Nanobody variants against Wallemia ribosomal protein S6

The surface that this nanobody covers on ribosomal protein S6 from Wallemia consists of one face of a helix and a neighbouring stretch of strand. It mixes aliphatic and aromatic side chains with charged and polar ones. All structures and outcomes given here come from a structure prediction model rather than from measurement, so real binding may differ.

Target sequence: MSYDAISIIACFFQGQIKMPLYNILCVAAHYPEIAPIRELLKTTTQIINNGGGLIKNVDYWGTQTLPNKMIRHQQIYDKGDYVHMSFLASPPLLKNVNNLLKLDPRVIRWQTTKEKM

Starting nanobody sequence: QVQLVESGGGLVQAGGSLRLSCAASGFAFDLHAMGWYRQAPGKQRELVAAINFLDETLYGDSVKGRFTISRGNAKNTVYLQMNSLSVEDTAVYYCARNKMGFQLTGERSEYPYWGQGTQVTVSS

Computed backbone of the complex, before any changes:
Amino acid sequence: MSYDAISIIACFFQGQIKMPLYNILCVAAHYPEIAPIRELLKTTTQIINNGGGLIKNVDYWGTQTLPNKMIRHQQIYDKGDYVHMSFLASPPLLKNVNNLLKLDPRVIRWQTTKEKM
Amino acid sequence: QVQLVESGGGLVQAGGSLRLSCAASGFAFDLHAMGWYRQAPGKQRELVAAINFLDETLYGDSVKGRFTISRGNAKNTVYLQMNSLSVEDTAVYYCARNKMGFQLTGERSEYPYWGQGTQVTVSS
Repeated sequence: MSYDAISIIACFFQGQIKMPLYNILCVAAHYPEIAPIRELLKTTTQIINNGGGLIKNVDYWGTQTLPNKMIRHQQIYDKGDYVHMSFLASPPLLKNVNNLLKLDPRVIRWQTTKEKM
Repeated sequence: QVQLVESGGGLVQAGGSLRLSCAASGFAFDLHAMGWYRQAPGKQRELVAAINFLDETLYGDSVKGRFTISRGNAKNTVYLQMNSLSVEDTAVYYCARNKMGFQLTGERSEYPYWGQGTQVTVSS
């Protein structure tokens, strides 16, 4: 019991330290000013930090003409602002981030990928 | 078309203060991290301060407590307030833009864009 229990406890703690690394590519509505995009990113990073995650990178890739018009929240978009975020998070935290993006009217689309760790 | 133009350098007496400005254009300023570096004669450029898009800051050990980095997003300008200057602060000061918005680092390879620099000279 002693050796196996200690080894099981050590493996459990080591597993709890490692969080998956996720990438989100987000297509946001294009605005005349950048402030709405900055506030979207600020809110999202705050949710990640408050939920025990760790932000690795936030990068703005610029405005792109969309190859096909997209419809979101009953509006038609022909261009969007691309933002990339990478962060460590538990799967429940990622679910909360996805729900935030789903409900935000500034978000046209997003795609989440998991990095191998 | 990224442009970074430093100003506010000059000669100042030891113990004095100086405020540097860096006017930025050609990019989405308030989504990028910005930095101030300096280079004394015969030395490599070193990080003085960095600020990310959330206004979090990083300072070099030799300037902590004396220097303050800030940004004015409405004016697309990053600032460096330098207090309690000493002769060791004499250098050319450079404004730099990080390739990313969140990163706080002194790693020079993360700053692909640089200004021309402004001379700060501290006399004893």

Residues are numbered sequentially along each chain, with no antibody numbering scheme. On the target, the helical part of the site comprises Ile34, Ile37, Arg38, Leu41, Lys42, Thr45 and Asn49, and the strand runs from Ile55 to Tyr60. Every mutation is in the binder. Each step is compared with the parent sequence, meaning the best design up to that point.

Step 1. The CDR1 mutation p.His32Phe leaves the ranking about the same. It exchanges a polar imidazole for a larger, purely hydrophobic ring. The model cannot place the nanobody reliably on the target with either residue, so there are no contacts to compare, and the starting design remains the parent sequence.

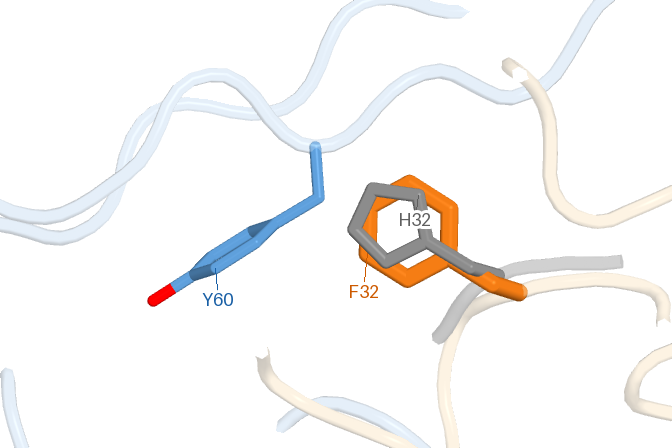
Close-up of p.His32Phe with target Tyr60, showing the old side chain in gray, the new one in orange and the target residue in blue. Dashes in these pictures mark polar contacts in a single prediction; the text goes by what most predictions agree on, which may be fewer bonds.

Step 2. With p.Leu54Gln in CDR2, the design ranks lower. A branched hydrocarbon side chain gives way to a polar amide of similar size. Neither version has a dependable binding geometry, so the decline cannot be traced to a particular contact. Leu54 stays in the binder.

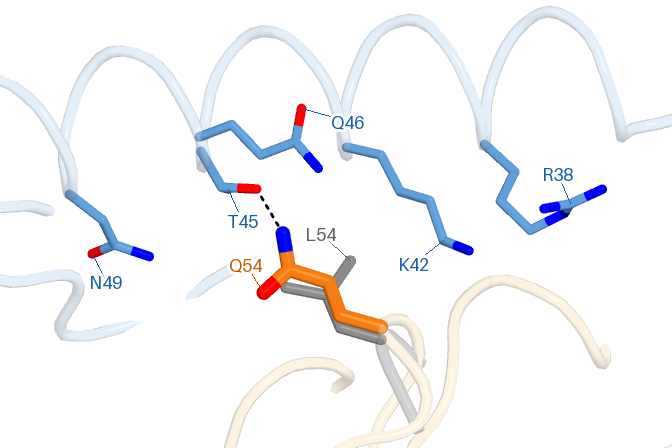
The mutation p.Leu54Gln, shown with target Arg38, Lys42, Thr45, Gln46 and Asn49.

Step 3. Predicted affinity decreases with p.Phe53Ala, also in CDR2. Cutting phenylalanine back to a methyl group removes a large surface that could be buried against a partner. That is a plausible cost, although the placement of the nanobody is uncertain both before and after. The mutation is dropped.

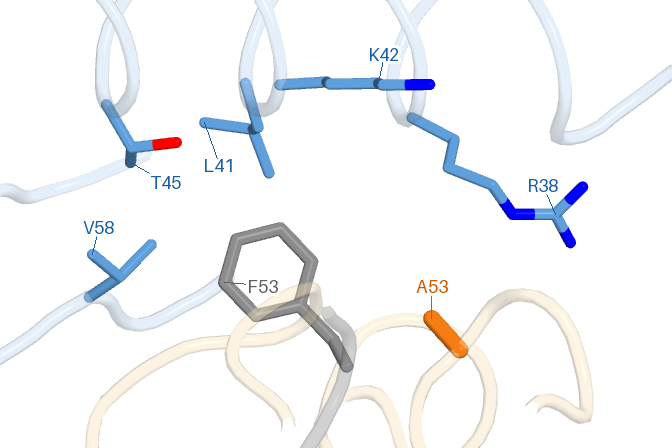
The mutation p.Phe53Ala, with target Arg38, Leu41, Lys42, Thr45 and Val58.

Step 4. In CDR3, p.Gly101Leu ranks lower than the parent sequence. Leucine adds bulk and narrows the range of backbone angles that glycine allows. The model still does not settle on a complex, leaving it unclear whether either effect is responsible, and the binder keeps Gly101.

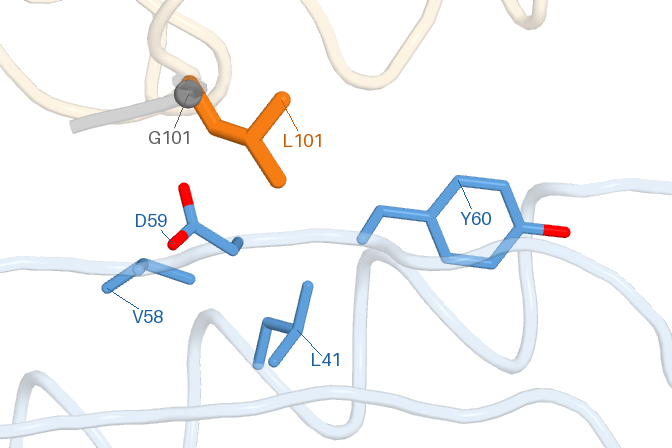
A view of p.Gly101Leu with target Leu41, Val58, Asp59 and Tyr60.

Step 5. The CDR2 mutation p.Asp55Tyr makes predicted affinity fall. It removes a negative charge from the loop and installs a large aromatic side chain. No trustworthy contacts are available to explain the result, and the parent sequence is unchanged.

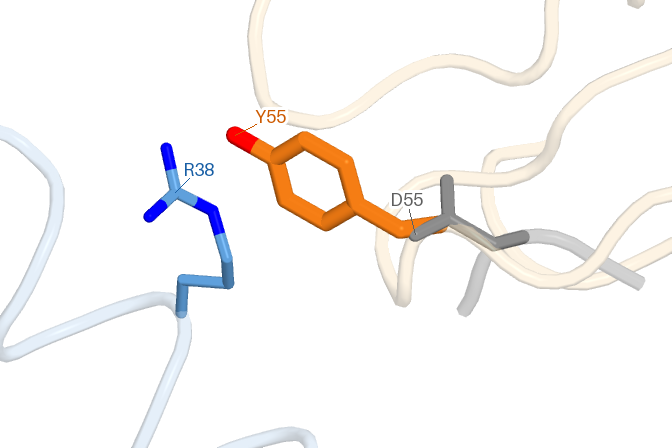
The mutation p.Asp55Tyr, drawn with target Arg38.

Step 6. With p.Met100Ser in CDR3, predicted affinity rises sharply. The nanobody now takes up a well-defined position on the target, in which its Ser100 forms a hydrogen bond to the backbone of target Val58. A short side chain with a hydroxyl group suits a close approach to a strand, where backbone groups can offer hydrogen-bonding partners. The longer methionine lacks that hydroxyl and may also obstruct the approach. This variant becomes the parent sequence.

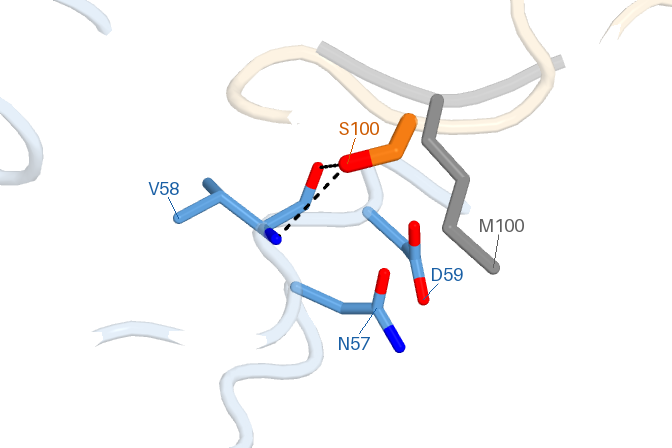
Close-up of p.Met100Ser with target Asn57, Val58 and Asp59.

Step 7. At the next CDR3 position, p.Gly101Met has little effect on predicted affinity. The glycine makes a backbone-to-backbone hydrogen bond with target Val58, whereas the methionine rests against target Leu41, Val58 and Asp59. Elsewhere, binder Ser100 loses its hydrogen bond to the target strand, and binder Ala28 loses contact with target Tyr60. The new packing seems roughly to offset these losses, and the mutation is not carried forward.

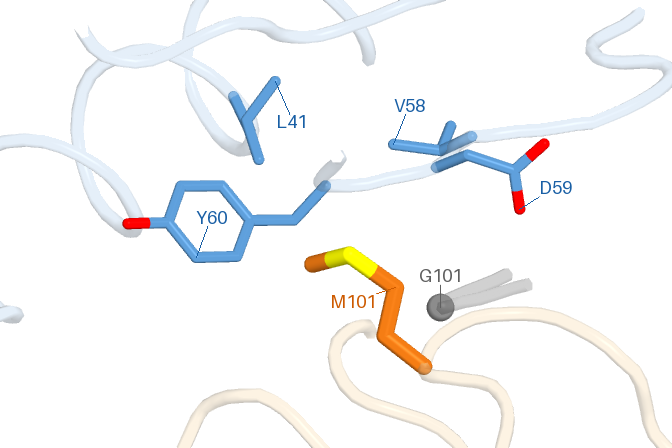
The mutation p.Gly101Met, shown with target Leu41, Val58, Asp59 and Tyr60.

Step 8. Applied to the parent sequence that now carries Ser100, p.Leu54Gln ranks far lower. Binder Leu54 lies against Lys42 on the target helix, and with glutamine the model no longer finds a reliable arrangement of the two proteins. Although lysine ends in a charge, most of its side chain is hydrocarbon, which probably makes leucine a better partner than a polar amide. The direction agrees with step 2, and the leucine is retained.

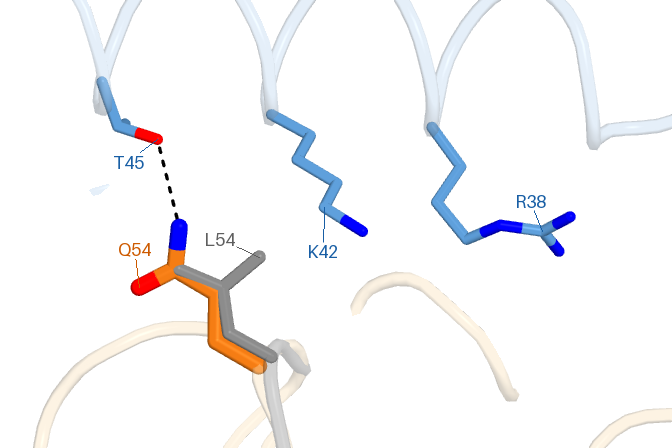
A view of p.Leu54Gln with target Arg38, Lys42 and Thr45.

Step 9. Predicted affinity falls with p.Ala28Tyr in CDR1. The alanine touches target Tyr60, and the tyrosine keeps that contact while also reaching target Ile34. The contacts alone do not explain the decline. One possibility is that fitting in the large ring and its hydroxyl costs more than the extra packing returns. The binder keeps Ala28.

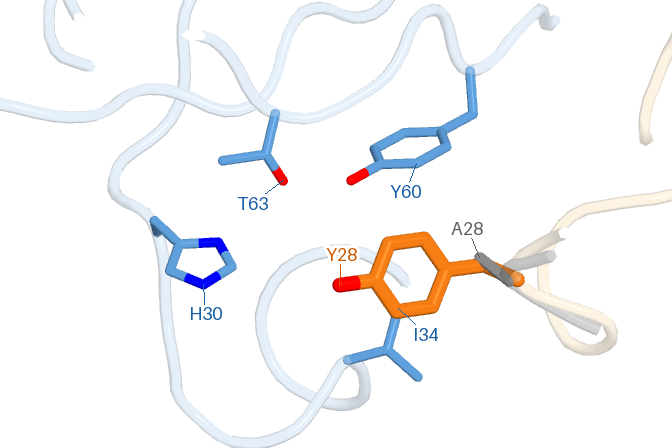
The mutation p.Ala28Tyr, with target His30, Ile34, Tyr60 and Thr63.

Step 10. The variant carrying p.Leu31Phe in CDR1 ranks lower. The leucine spans helix and strand, touching target Ile34, Arg38 and Tyr60. Phenylalanine still meets target Ile34 and Tyr60 but trades Arg38 for Ile37, and over in CDR3, binder Gln103 loses a hydrogen bond to target Asn57. Both side chains are hydrophobic, so shape is the likelier issue: the flat, rigid ring may shift the way the nanobody sits. Leu31 stays in the parent sequence.

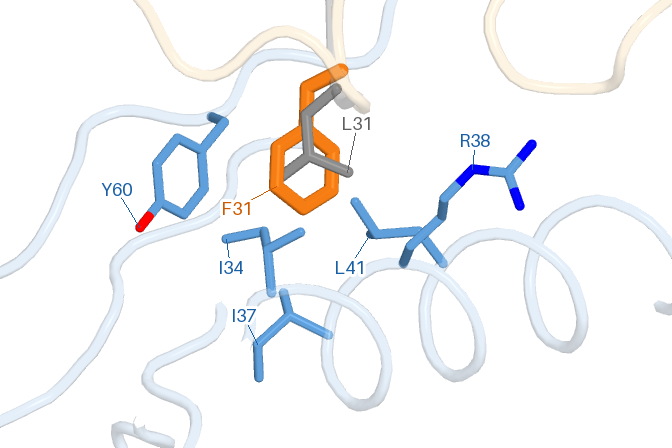
Close-up of p.Leu31Phe with target Ile34, Ile37, Arg38, Leu41 and Tyr60.

Step 11. With p.Asp30Tyr in CDR1, predicted affinity decreases steeply. The aspartate sits against target Ile34 and Arg38, placing a negative charge near the positive arginine. With tyrosine, the placement of the whole nanobody becomes uncertain. Either the lost charge or the added bulk could be responsible, and this step alone cannot separate them. The mutation is discarded.

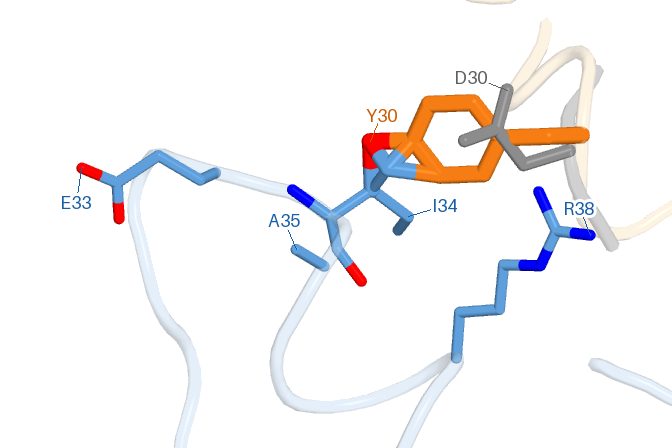
The mutation p.Asp30Tyr, drawn with target Glu33, Ile34, Ala35 and Arg38.

Step 12. At the same position, p.Asp30Gly ranks about level with the parent sequence. The packing of the aspartate against target Ile34 and Arg38 is replaced by a hydrogen bond from the glycine backbone to that arginine, and binder Ala28 gains contact with target Ile34. Glycine also lacks a charge, which suggests that the size of tyrosine is the main problem in step 11. With no clear gain, the binder keeps Asp30.

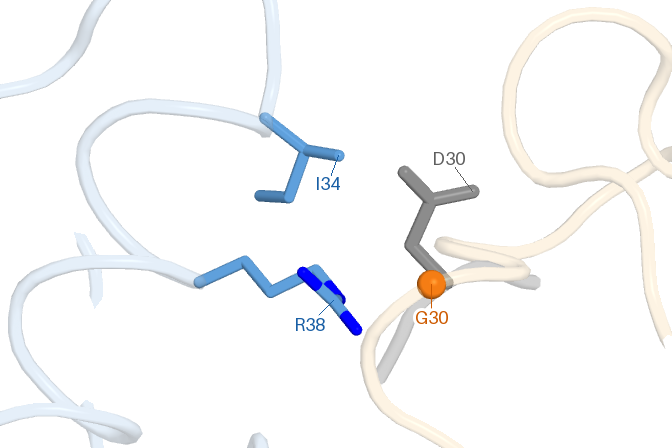
A view of p.Asp30Gly with target Ile34 and Arg38.

Step 13. The CDR3 mutation p.Ser100Trp lowers predicted affinity. The hydrogen bond from serine to the backbone of target Val58 gives way to packing of the indole against target Asp59, while binder Ala28 picks up a contact with target Ile34. Both methionine and tryptophan rank below serine here, consistent with a preference for a small polar residue next to the strand. Ser100 is retained.

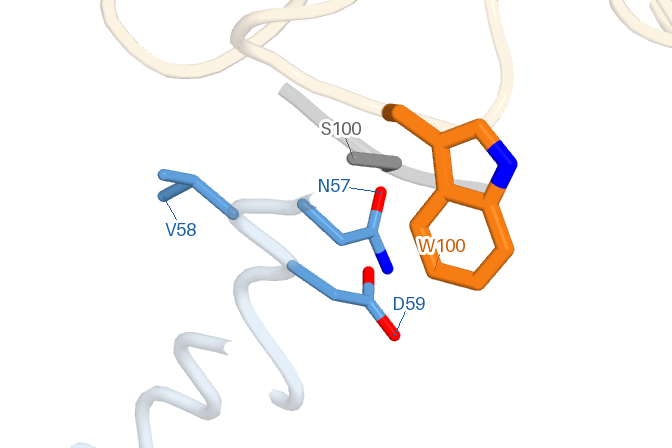
The mutation p.Ser100Trp, shown with target Asn57, Val58 and Asp59.

Step 14. Predicted affinity increases greatly with p.Phe102Tyr in CDR3. Both rings lie against target Ile55 and Val58, and binder Gln103 loses its hydrogen bond to target Asn57, so the contacts do not account for the gain. The added hydroxyl may suit the polar surroundings of this hydrophobic patch while the ring preserves the packing, but no specific new bond is evident. The variant becomes the parent sequence, now carrying Ser100 and Tyr102.

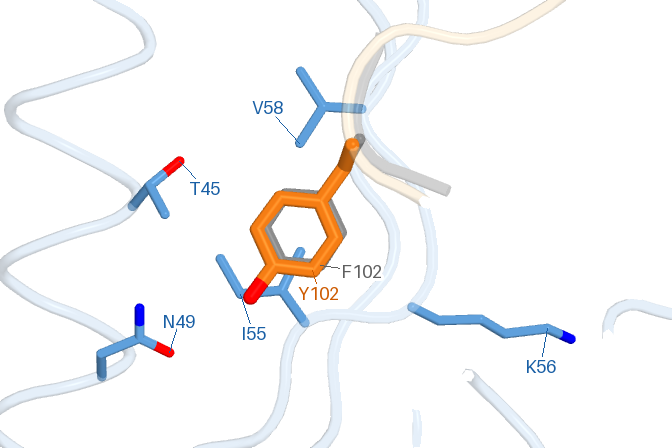
Close-up of p.Phe102Tyr with target Thr45, Asn49, Ile55, Lys56 and Val58.

Step 15. In CDR2, p.Phe53Met ranks much lower. Phenylalanine and methionine both contact target Leu41 and Val58, where the helix meets the strand. Since the partners are the same, the difference probably lies in the quality of the fit, with a broad, rigid ring filling the space better than a flexible chain. The decline with alanine in step 3 is compatible with this reading. The binder keeps Phe53.

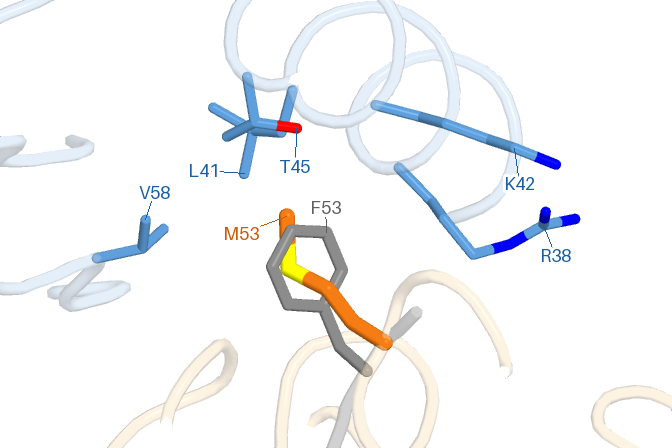
The mutation p.Phe53Met, with target Arg38, Leu41, Lys42, Thr45 and Val58.

Step 16. With p.Gln103Arg in CDR3, predicted affinity is essentially unchanged. In the current parent sequence the glutamine forms a hydrogen bond to the backbone of target Lys56, whereas arginine only grazes target Lys56 and Asn57. Giving up that bond and adding a positive charge has little net cost, which suggests that this position contributes little to the interface. The mutation is not adopted.

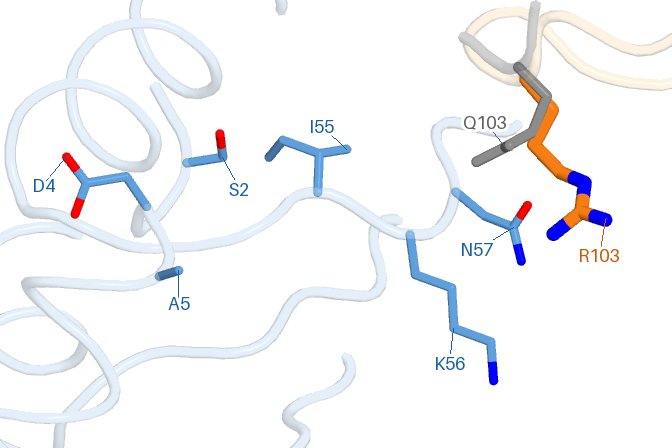
A view of p.Gln103Arg with target residues including Ile55, Lys56 and Asn57.

Step 17. In the presence of Ser100 and Tyr102, the CDR1 mutation p.His32Phe ranks higher. The histidine has no consistent contact with the target, while phenylalanine settles against target Tyr60, an aromatic residue well suited to a nonpolar ring. The same mutation makes no difference in step 1, plausibly because this contact helps only once the rest of the nanobody is seated. Phe32 joins the parent sequence.

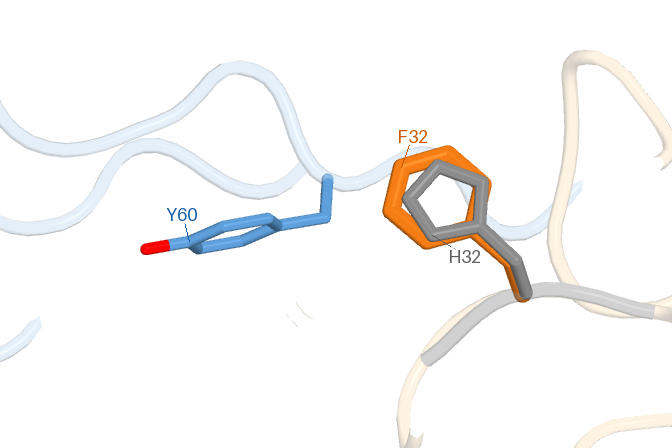
The mutation p.His32Phe, drawn with target Tyr60.

Step 18. Predicted affinity falls sharply with p.Tyr102Ile in CDR3. Like tyrosine, isoleucine touches target Ile55 and Val58, and it also contacts target Asn57. Reaching another residue need not mean a better fit: the short, branched side chain probably cannot cover the patch as a ring does, and it lacks the hydroxyl that distinguishes tyrosine from phenylalanine. Tyr102 stays in the binder.

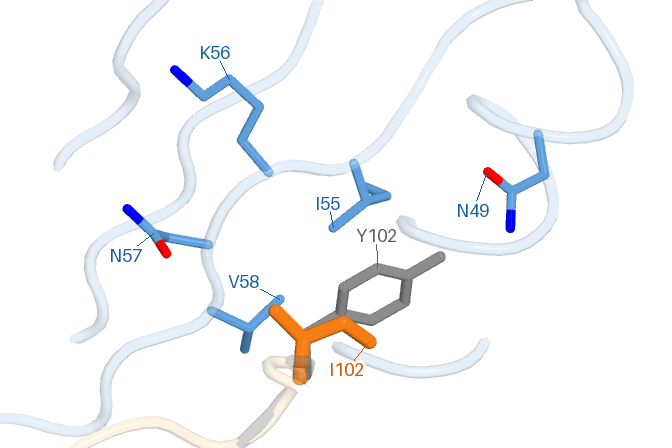
Close-up of p.Tyr102Ile with target Asn49, Ile55, Lys56, Asn57 and Val58.

The best design overall is the variant from step 17, p.His32Phe/p.Met100Ser/p.Phe102Tyr. It ranks far higher than the starting design, and its interface is predicted with confidence.

Final nanobody sequence: QVQLVESGGGLVQAGGSLRLSCAASGFAFDLFAMGWYRQAPGKQRELVAAINFLDETLYGDSVKGRFTISRGNAKNTVYLQMNSLSVEDTAVYYCARNKSGYQLTGERSEYPYWGQGTQVTVSS

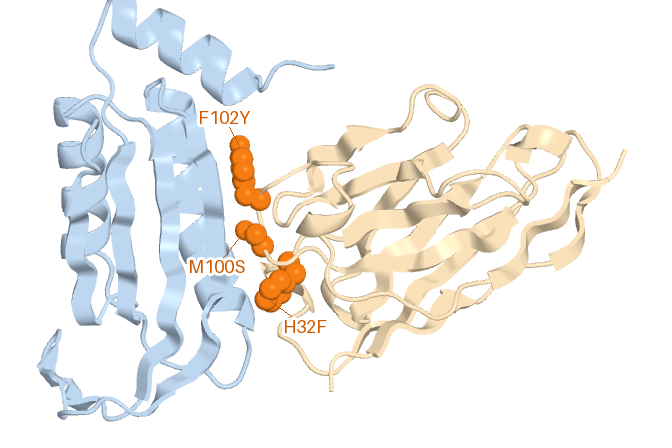
The whole final complex, with the target in pale blue, the binder in pale orange and the side chains that differ from the start as orange spheres.

The predictions favor a binder that engages both the helix and the strand of this target. Along the strand, they favor a small polar serine at binder position 100 and a tyrosine at 102, whose ring covers target Ile55 and Val58. These choices give the largest gains, although the serine's hydrogen bond is not among the contacts of the final model, so its small size may matter as much as its hydroxyl. Between them, binder Gly101 pairs its backbone with that of target Val58.

Toward the helix, the preferred CDR2 residues are hydrophobic: Phe53 against target Leu41, Thr45 and Val58, and Leu54 against target Lys42. In CDR1, a small Ala28, an aliphatic Leu31 and an aromatic Phe32 gather around target Tyr60, with the first two also touching target Ile34. Binder Asp30 forms a salt bridge with target Arg38 in the final model, though glycine does about as well where it is tried.

The predictions argue against bulky residues at binder positions 28, 30 and 100, a ring at 31, a polar amide at 54, and loss of the aromatic ring at 53 or 102. Larger side chains that merely reach more of this surface bring no dependable benefit. What the model favors is a compact CDR3 segment against the target strand, with aromatic rings at binder positions 32, 53 and 102 covering the hydrophobic residues around it.